Substitutions in a minibinder against SepF

The target is the cell division protein SepF from Cyanobium.

Target sequence: MQSPFGDWLPEVVVFHPIGFEDAQAIVEAVRELKTAVVHAGAMDRAEAQRLIDFVAGGVCAIDGQAECLDPLTFVFAPEVIALQRDRPAES

Starting binder sequence: PWSELSEADRKRILDVVRGFVDRLGPEDEETAERRARLLERGLVKMLKNSDYTDDELYLFAELITRR

Co-folded model of the target and the binder:
């Protein structure tokens, strides 16, 4: 009750999707101002690419942020969360 | 980028963006234009390396415009 942020608490949700249908829940989490860490390593590679592209597009469309850690591992955050890289992207 | 997409995919993107703008009420025009631009960029990103059914694109648009 006495939090300076009211009842809202920042959340980070870790997703290990198993199918493309999981993409919607990831975008919804970011719409709800949660940060999503996504590891799609259990999916068929072509389907993982489709899921990642869907989520990245959706997060972009809601003014969110994405960082690629490797081809199957991403962090998606809402605009209000400071998402920072400890080093510049490889040049 | 936009220029790397097929003409068919560019048309699909424009149709989705038009439907999004039509759902916006008489709101701040600057805000609506910014959101439409972000939706367009999101769709371009979506379609650059992957393909989707029309149903999946409509699900995407519904998910983004739900408020």
């Amino acid at each position: 009750m006495q939090s300076p942020f009211g009842d809202w608490l920042p959340e980070v949700v870790v997703f290990h999707p198993i199918g493309f249908e999981d993409a919607q829940a990831i975008v919804e989490a970011v719409r709800e101002l949660k940060t999503a860490v996504v590891h799609a390593g259990a999916m068929d590679r072509a389907e993982a690419q489709r899921l990642i592209d869907f989520v990245a597009g959706g997060v972009c469309a809601i003014d969110g942020q994405a960082e690629c850690l490797d081809p199957l591992t991403f962090v998606f955050a809402p605009e209000v969360i400071a998402l920072q890289r400890d080093r510049p992207a490889e040049s | 980028p936009w220029s790397e997409l097929s003409e068919a995919d560019r048309k699909r993107i424009l149709d989705v963006v038009r439907g999004f703008v039509d759902r916006l009420g008489p709101e701040d025009e600057e805000t609506a234009e910014r959101r439409a631009r972000l939706l367009e960029r999101g769709l371009v990103k979506m379609l650059k390396n992957s393909d989707y059914t029309d149903d999946e694109l409509y699900l995407f648009a519904e998910l983004i415009t739900r408020r």

All structures and binding outcomes described here are computed predictions, not measurements.

1. The first variant changes the binder's serine 50 to tryptophan, leucine 63 to histidine and arginine 67 to tyrosine. Ser50 touches target Arg50 and Asp53, Leu63 packs against target Gln24, Val27, Glu28 and Phe54, and Arg67 lies near target Arg31. Predicted affinity falls sharply. Trp50 adds contacts, but His63 leaves target Val27 and Phe54, suggesting that a polar ring suits this hydrophobic patch poorly.

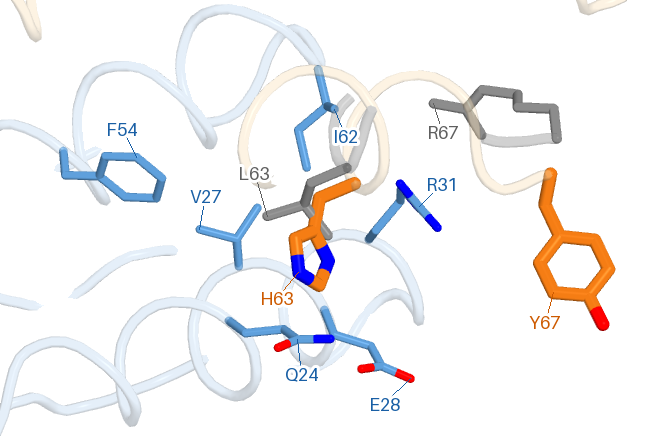
Leucine 63 to histidine and arginine 67 to tyrosine near target Val27, Arg31 and Phe54, with old side chains gray, new ones orange and target residues blue. The close-ups each come from a single predicted structure, whose polar contacts are dashed; the text follows the consensus of the predictions, so the two can differ.

2. Leucine 38 goes to methionine, lysine 45 to valine and leucine 63 to isoleucine. Leu38 contacts target Ala61 and Asp63, Lys45 target Ala56 and Gly57, and Leu63 the hydrophobic patch. The variant is predicted to bind better and becomes the parent. Val45 adds target Cys60, while Ile63 keeps the patch and gains a backbone hydrogen bond with target Arg31. Either may help, though neither is tested alone.

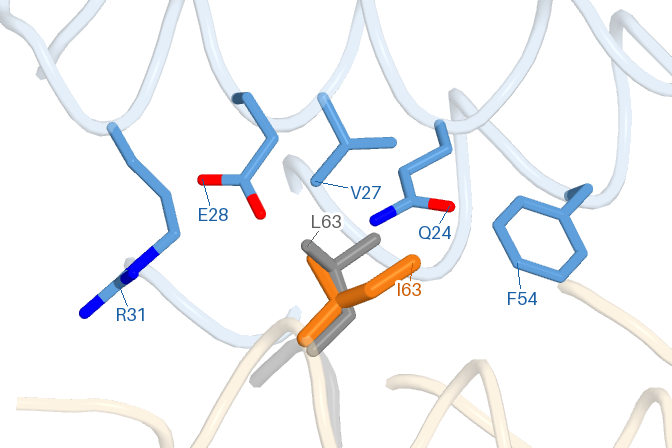
Leucine 63 to isoleucine beside target Gln24, Val27, Arg31 and Phe54.

3. This variant takes arginine 41 to valine, glycine 42 to alanine and asparagine 49 to alanine. Arg41 forms a salt bridge with target Asp63, and the other two only graze the target. The set is predicted to be severely damaging, and no reliable complex emerges. Losing the bridge or crowding target Gly57 and Ala61 could be responsible.

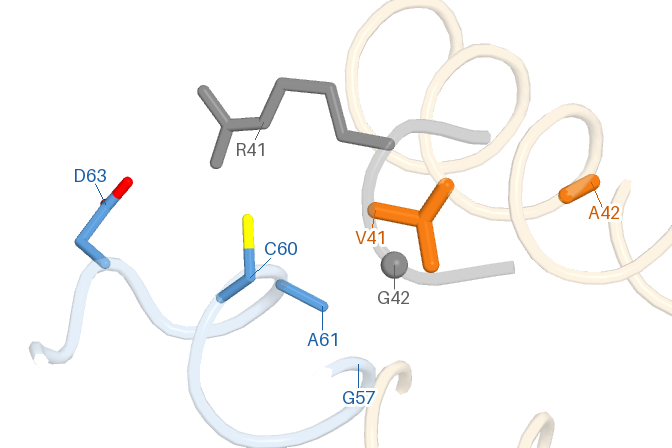
Arginine 41 to valine and glycine 42 to alanine near target Gly57, Ala61 and Asp63.

4. Aspartate 9 changes to glutamine, lysine 48 to alanine and tyrosine 52 to phenylalanine. Only Tyr52, in the binder's loop, has steady contacts, with target Phe20, Arg50 and Phe54, including hydrogen bonds to their backbone at the last two. Predicted affinity rises, and this becomes the parent. Phe52 still packs against target Phe20 and Arg50, so the hydroxyl appears dispensable.

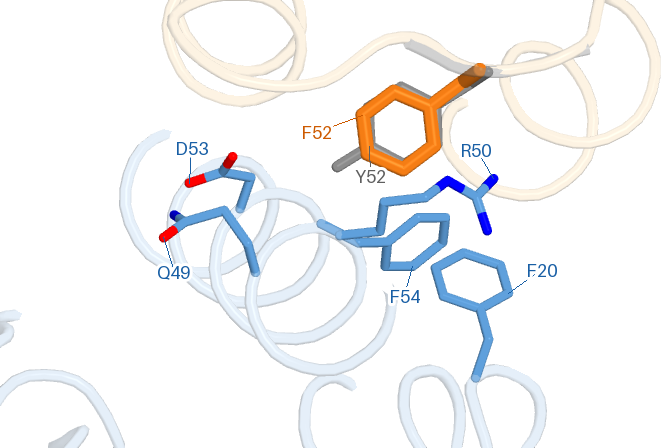
Tyrosine 52 to phenylalanine among target Phe20, Arg50 and Phe54.

5. The substitutions are phenylalanine 52 to arginine, isoleucine 63 to methionine and arginine 66 to histidine. Phe52 and Ile63 supply hydrophobic packing, and Arg66 pairs with target Glu28. A much weaker binder is expected. Met63 preserves the contacts, but His66 loses the salt bridge, and Arg52 leaves target Phe20 while bringing positive charge near target Arg50. These two are the likelier causes.

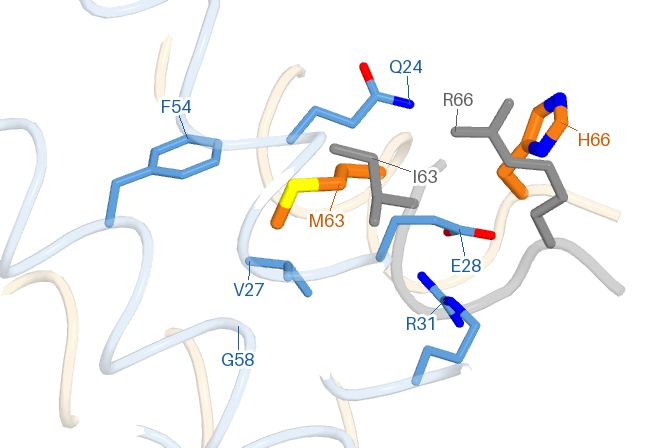
Isoleucine 63 to methionine and arginine 66 to histidine near target Val27, Glu28 and Arg31.

6. Aspartate 51 becomes asparagine, phenylalanine 52 leucine and arginine 66 glutamine. Asp51 has a backbone hydrogen bond with target Arg50, Phe52 meets target Phe20, and Arg66 bridges to target Glu28. Predicted affinity decreases steeply. With no dependable model of the complex, the missing ring and the missing charge on residue 66 are only suspects.

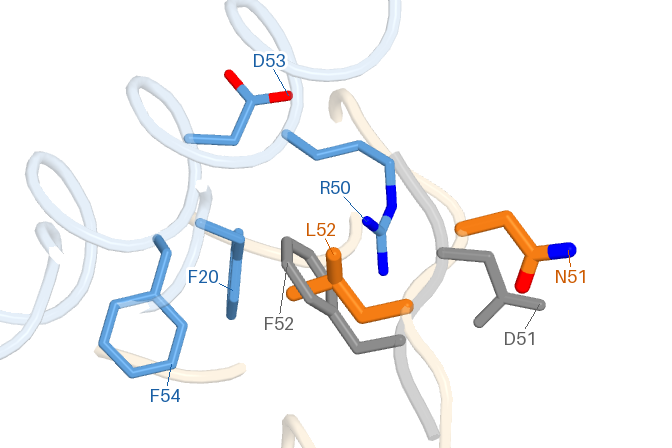
Phenylalanine 52 to leucine and aspartate 51 to asparagine near target Phe20 and Arg50.

7. Methionine 38, glycine 42 and serine 50 all change to leucine. Met38 touches target Ala61, Gly42 skims the surface there, and Ser50 hydrogen-bonds to target Asp53. The variant is predicted to bind far worse and finds no convincing placement. Leu38 was present in the starting design, so bulk at 42 or the lost hydroxyl at 50 seems more likely to blame.

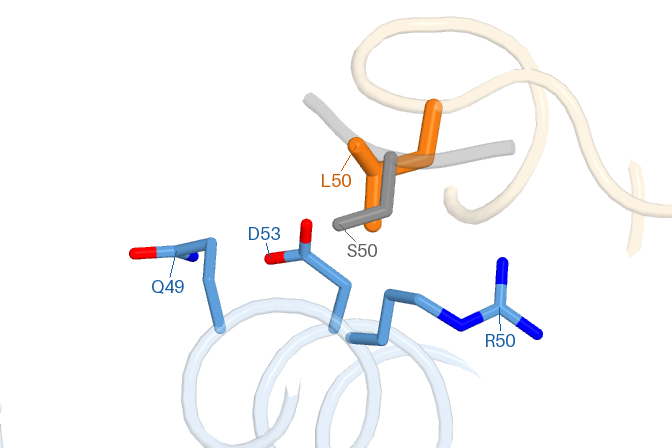
Serine 50 to leucine beside target Gln49, Arg50 and Asp53.

8. Next come glutamate 56 to glutamine and isoleucine 64 to tyrosine. Glu56 forms a salt bridge with target Arg50, and Ile64 rests on target Gly58 and Ala61. Predicted affinity falls. Gln56 reduces the bridge to a hydrogen bond, Tyr64 leaves target Gly58, and Ile63 loses its bond with target Arg31. The larger ring may seat the helix less well.

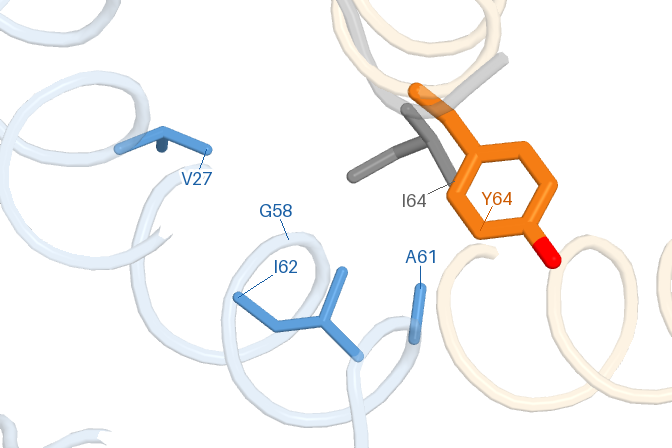
Isoleucine 64 to tyrosine near target Gly58, Ala61 and Ile62.

9. Serine 50 is changed to glutamate, phenylalanine 52 to glutamine and arginine 66 to serine. The original residues engage target Asp53, Phe20 and Glu28, respectively. The combination is predicted to be highly damaging. All three of those contacts vanish, and target Asp53 may repel the new glutamate.

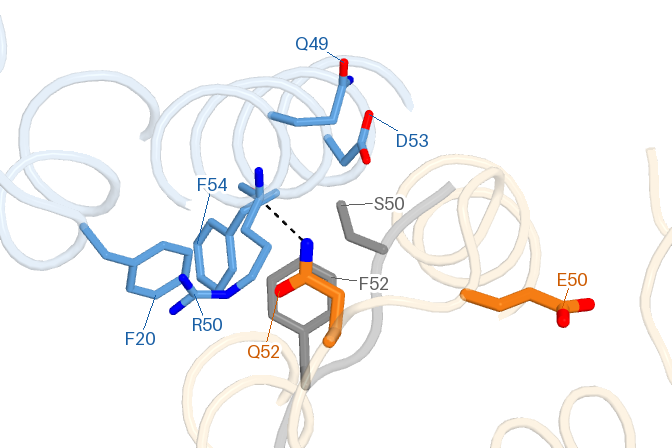
Phenylalanine 52 to glutamine and serine 50 to glutamate near target Phe20, Arg50 and Asp53.

10. This variant carries phenylalanine 52 to arginine, phenylalanine 60 to leucine and isoleucine 63 to phenylalanine. Phe52 packs against target Phe20 and Arg50, Phe60 covers target Phe54, Gly57 and Gly58, and Ile63 also reaches target Phe54. It is expected to be a far weaker binder. Arg52 gains a salt bridge with target Asp53, which apparently cannot offset the packing lost at all three positions.

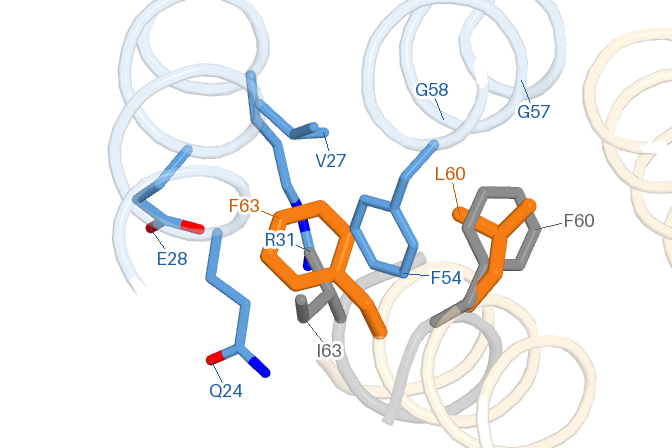
Isoleucine 63 to phenylalanine and phenylalanine 60 to leucine near target Val27, Phe54 and Gly58.

11. Methionine 38 goes to tyrosine, valine 45 to isoleucine and phenylalanine 60 to leucine. The parent's residues lie along the target helix running through Phe54 to Ala61. The set is predicted to be tolerated, with essentially no change, and the parent is retained. Ile45 and Leu60 keep their predecessors' contacts, and Tyr38 adds target Asp63. Position 60 therefore seems not to require an aromatic ring.

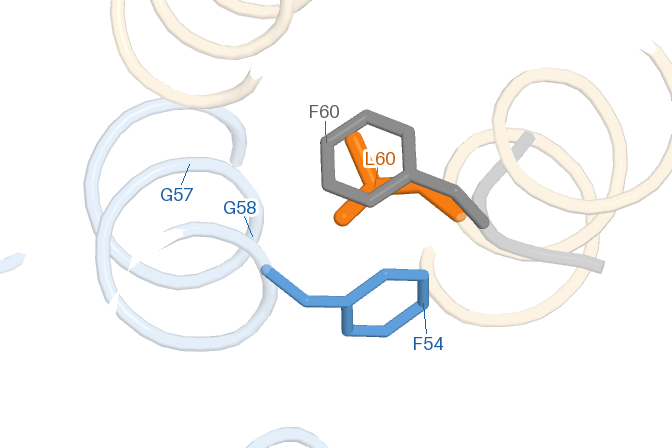
Phenylalanine 60 to leucine over target Phe54, Gly57 and Gly58.

12. Here glutamate 56 becomes aspartate, phenylalanine 60 glutamine and isoleucine 63 valine. Glu56 touches target Phe20 as well as Arg50, while Phe60 and Ile63 share target Phe54. The variant is predicted to bind worse. Asp56 keeps the salt bridge but misses target Phe20, Gln60 leaves target Gly57, and Val63 no longer reaches target Phe54. Reduced nonpolar contact is a plausible cause.

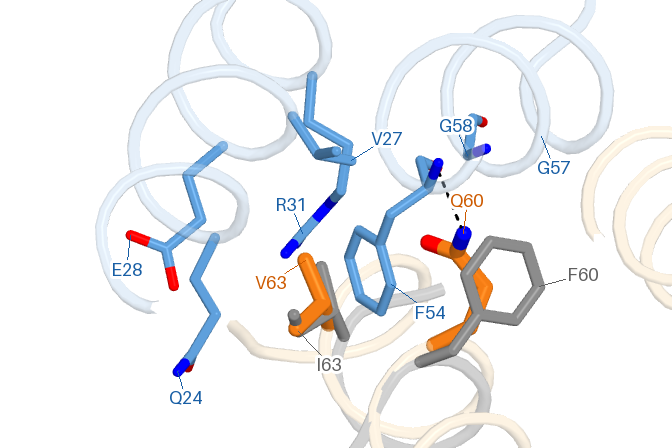
Isoleucine 63 to valine and phenylalanine 60 to glutamine near target Val27, Phe54 and Gly57.

13. Alanine 32 changes to arginine, aspartate 51 to serine and phenylalanine 52 back to tyrosine. Ala32 has no lasting target contact, whereas Asp51 and Phe52 both meet target Arg50. Predicted affinity decreases. Ser51 keeps the backbone bond and Tyr52 regains its hydrogen bonds, so the contacts do not explain the decline. Together with variant 4, it hints at a preference for phenylalanine.

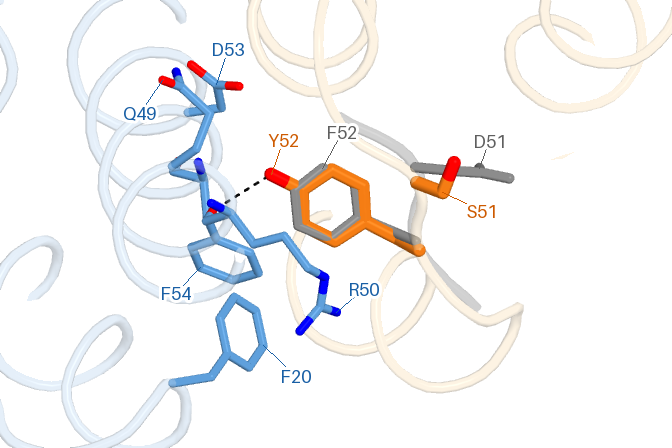
Phenylalanine 52 to tyrosine and aspartate 51 to serine near target Phe20, Arg50 and Phe54.

14. The substitutions are arginine 41 to lysine, isoleucine 63 to tyrosine and arginine 67 to alanine. In this parent both arginines only brush the target, while Ile63 sits on the hydrophobic patch. Much weaker binding is predicted. Although Lys41 pairs with target Asp63, Tyr63 abandons target Val27 and Phe54 and hydrogen-bonds to target Gln24. The resemblance to His63 points to this position.

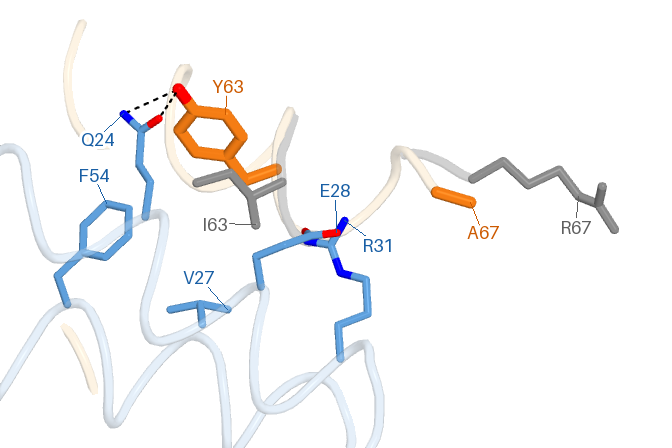
Isoleucine 63 to tyrosine and arginine 67 to alanine near target Gln24, Val27, Arg31 and Phe54.

15. Arginine 41 goes to tyrosine and phenylalanine 60 to glutamate. Arg41 lightly touches target Cys60 and Asp63, and Phe60 covers target Phe54 and the two glycines. Predicted affinity falls a long way, with no trustworthy binding mode. Burying a carboxylate against that uncharged surface would probably be costly, though Tyr41 may contribute.

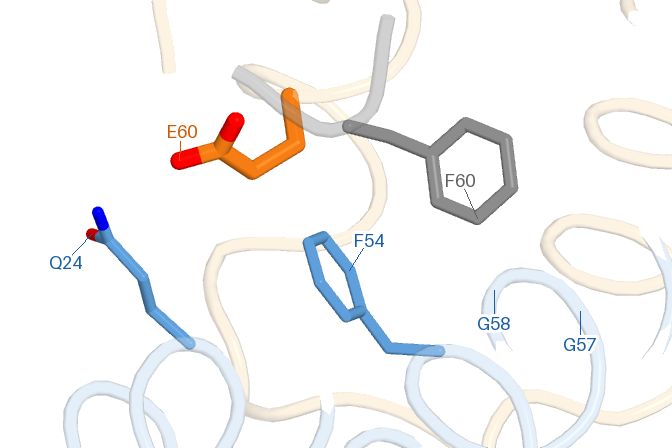
Phenylalanine 60 to glutamate near target Phe54, Gly57 and Gly58, with the variant overlaid on the parent's pose.

16. In the binder's first helix, valine 17 becomes alanine and phenylalanine 20 becomes threonine. Neither makes steady contact with the target. The pair is predicted to be advantageous and is carried forward as the parent. The new residues also stay clear of the interface, but Ile64 now touches target Ile62. The effect is presumably indirect, perhaps through the packing of the binder's helices.

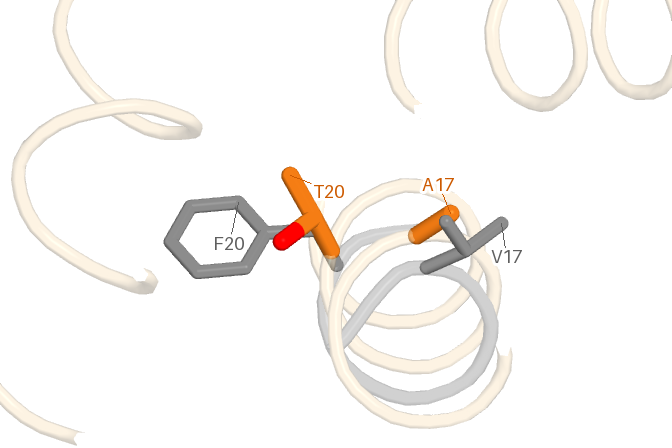
Valine 17 to alanine and phenylalanine 20 to threonine in the binder, with no target residue close enough to show.

17. Phenylalanine 52 changes to threonine, isoleucine 63 to valine and isoleucine 64 to proline. Phe52 and Ile63 both contact target Phe54, and Ile64 meets target Gly58, Ala61 and Ile62. The variant is predicted to bind much worse, and its position on the target is uncertain. Smaller side chains probably surrender packing, and proline may distort the third helix.

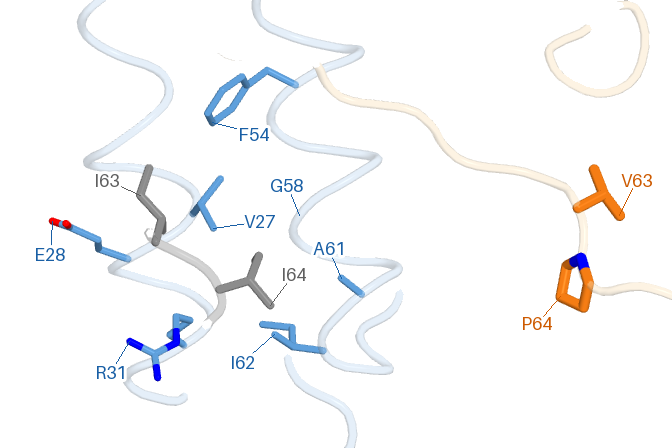
Isoleucine 63 to valine and isoleucine 64 to proline near target Val27, Phe54 and Ile62, overlaid on the parent's pose.

The best design is variant 16, which also inherits the substitutions of variants 2 and 4. It is predicted to bind far better than the starting design, with a confidently modelled interface.

Final binder sequence: PWSELSEAQRKRILDVARGTVDRLGPEDEETAERRARMLERGLVVMLANSDFTDDELYLFAEIITRR

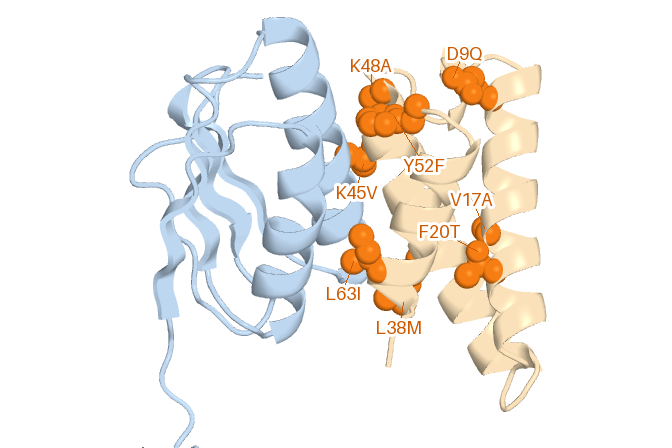
The final complex, with the target pale blue, the binder pale orange and side chains that differ from the start as orange spheres.

Against SepF, the predictions favor a hydrophobic center built around target Phe54. On the binder, this means phenylalanine at 52, reaching target Phe20, and phenylalanine or possibly leucine at 60, over target Gly57 and Gly58. Isoleucine suits 63, against target Val27, and 64, against target Ala61 and Ile62. Valine or isoleucine fits at 45, and Met46 and Leu59 complete the packing on target Phe54.

Around this center, the favored design keeps complementary polar groups: binder Ser50 with target Asp53, Glu56 with target Arg50, Arg66 with target Glu28, and Arg41 with target Asp63.

The predictions argue against nonaromatic residues at binder position 52, polar or charged ones at 60, rings at 63, tyrosine or proline at 64, and anything larger than glycine at 42. New polar contacts do not appear to repay lost hydrophobic packing. Because every variant combines substitutions, these preferences remain inferences.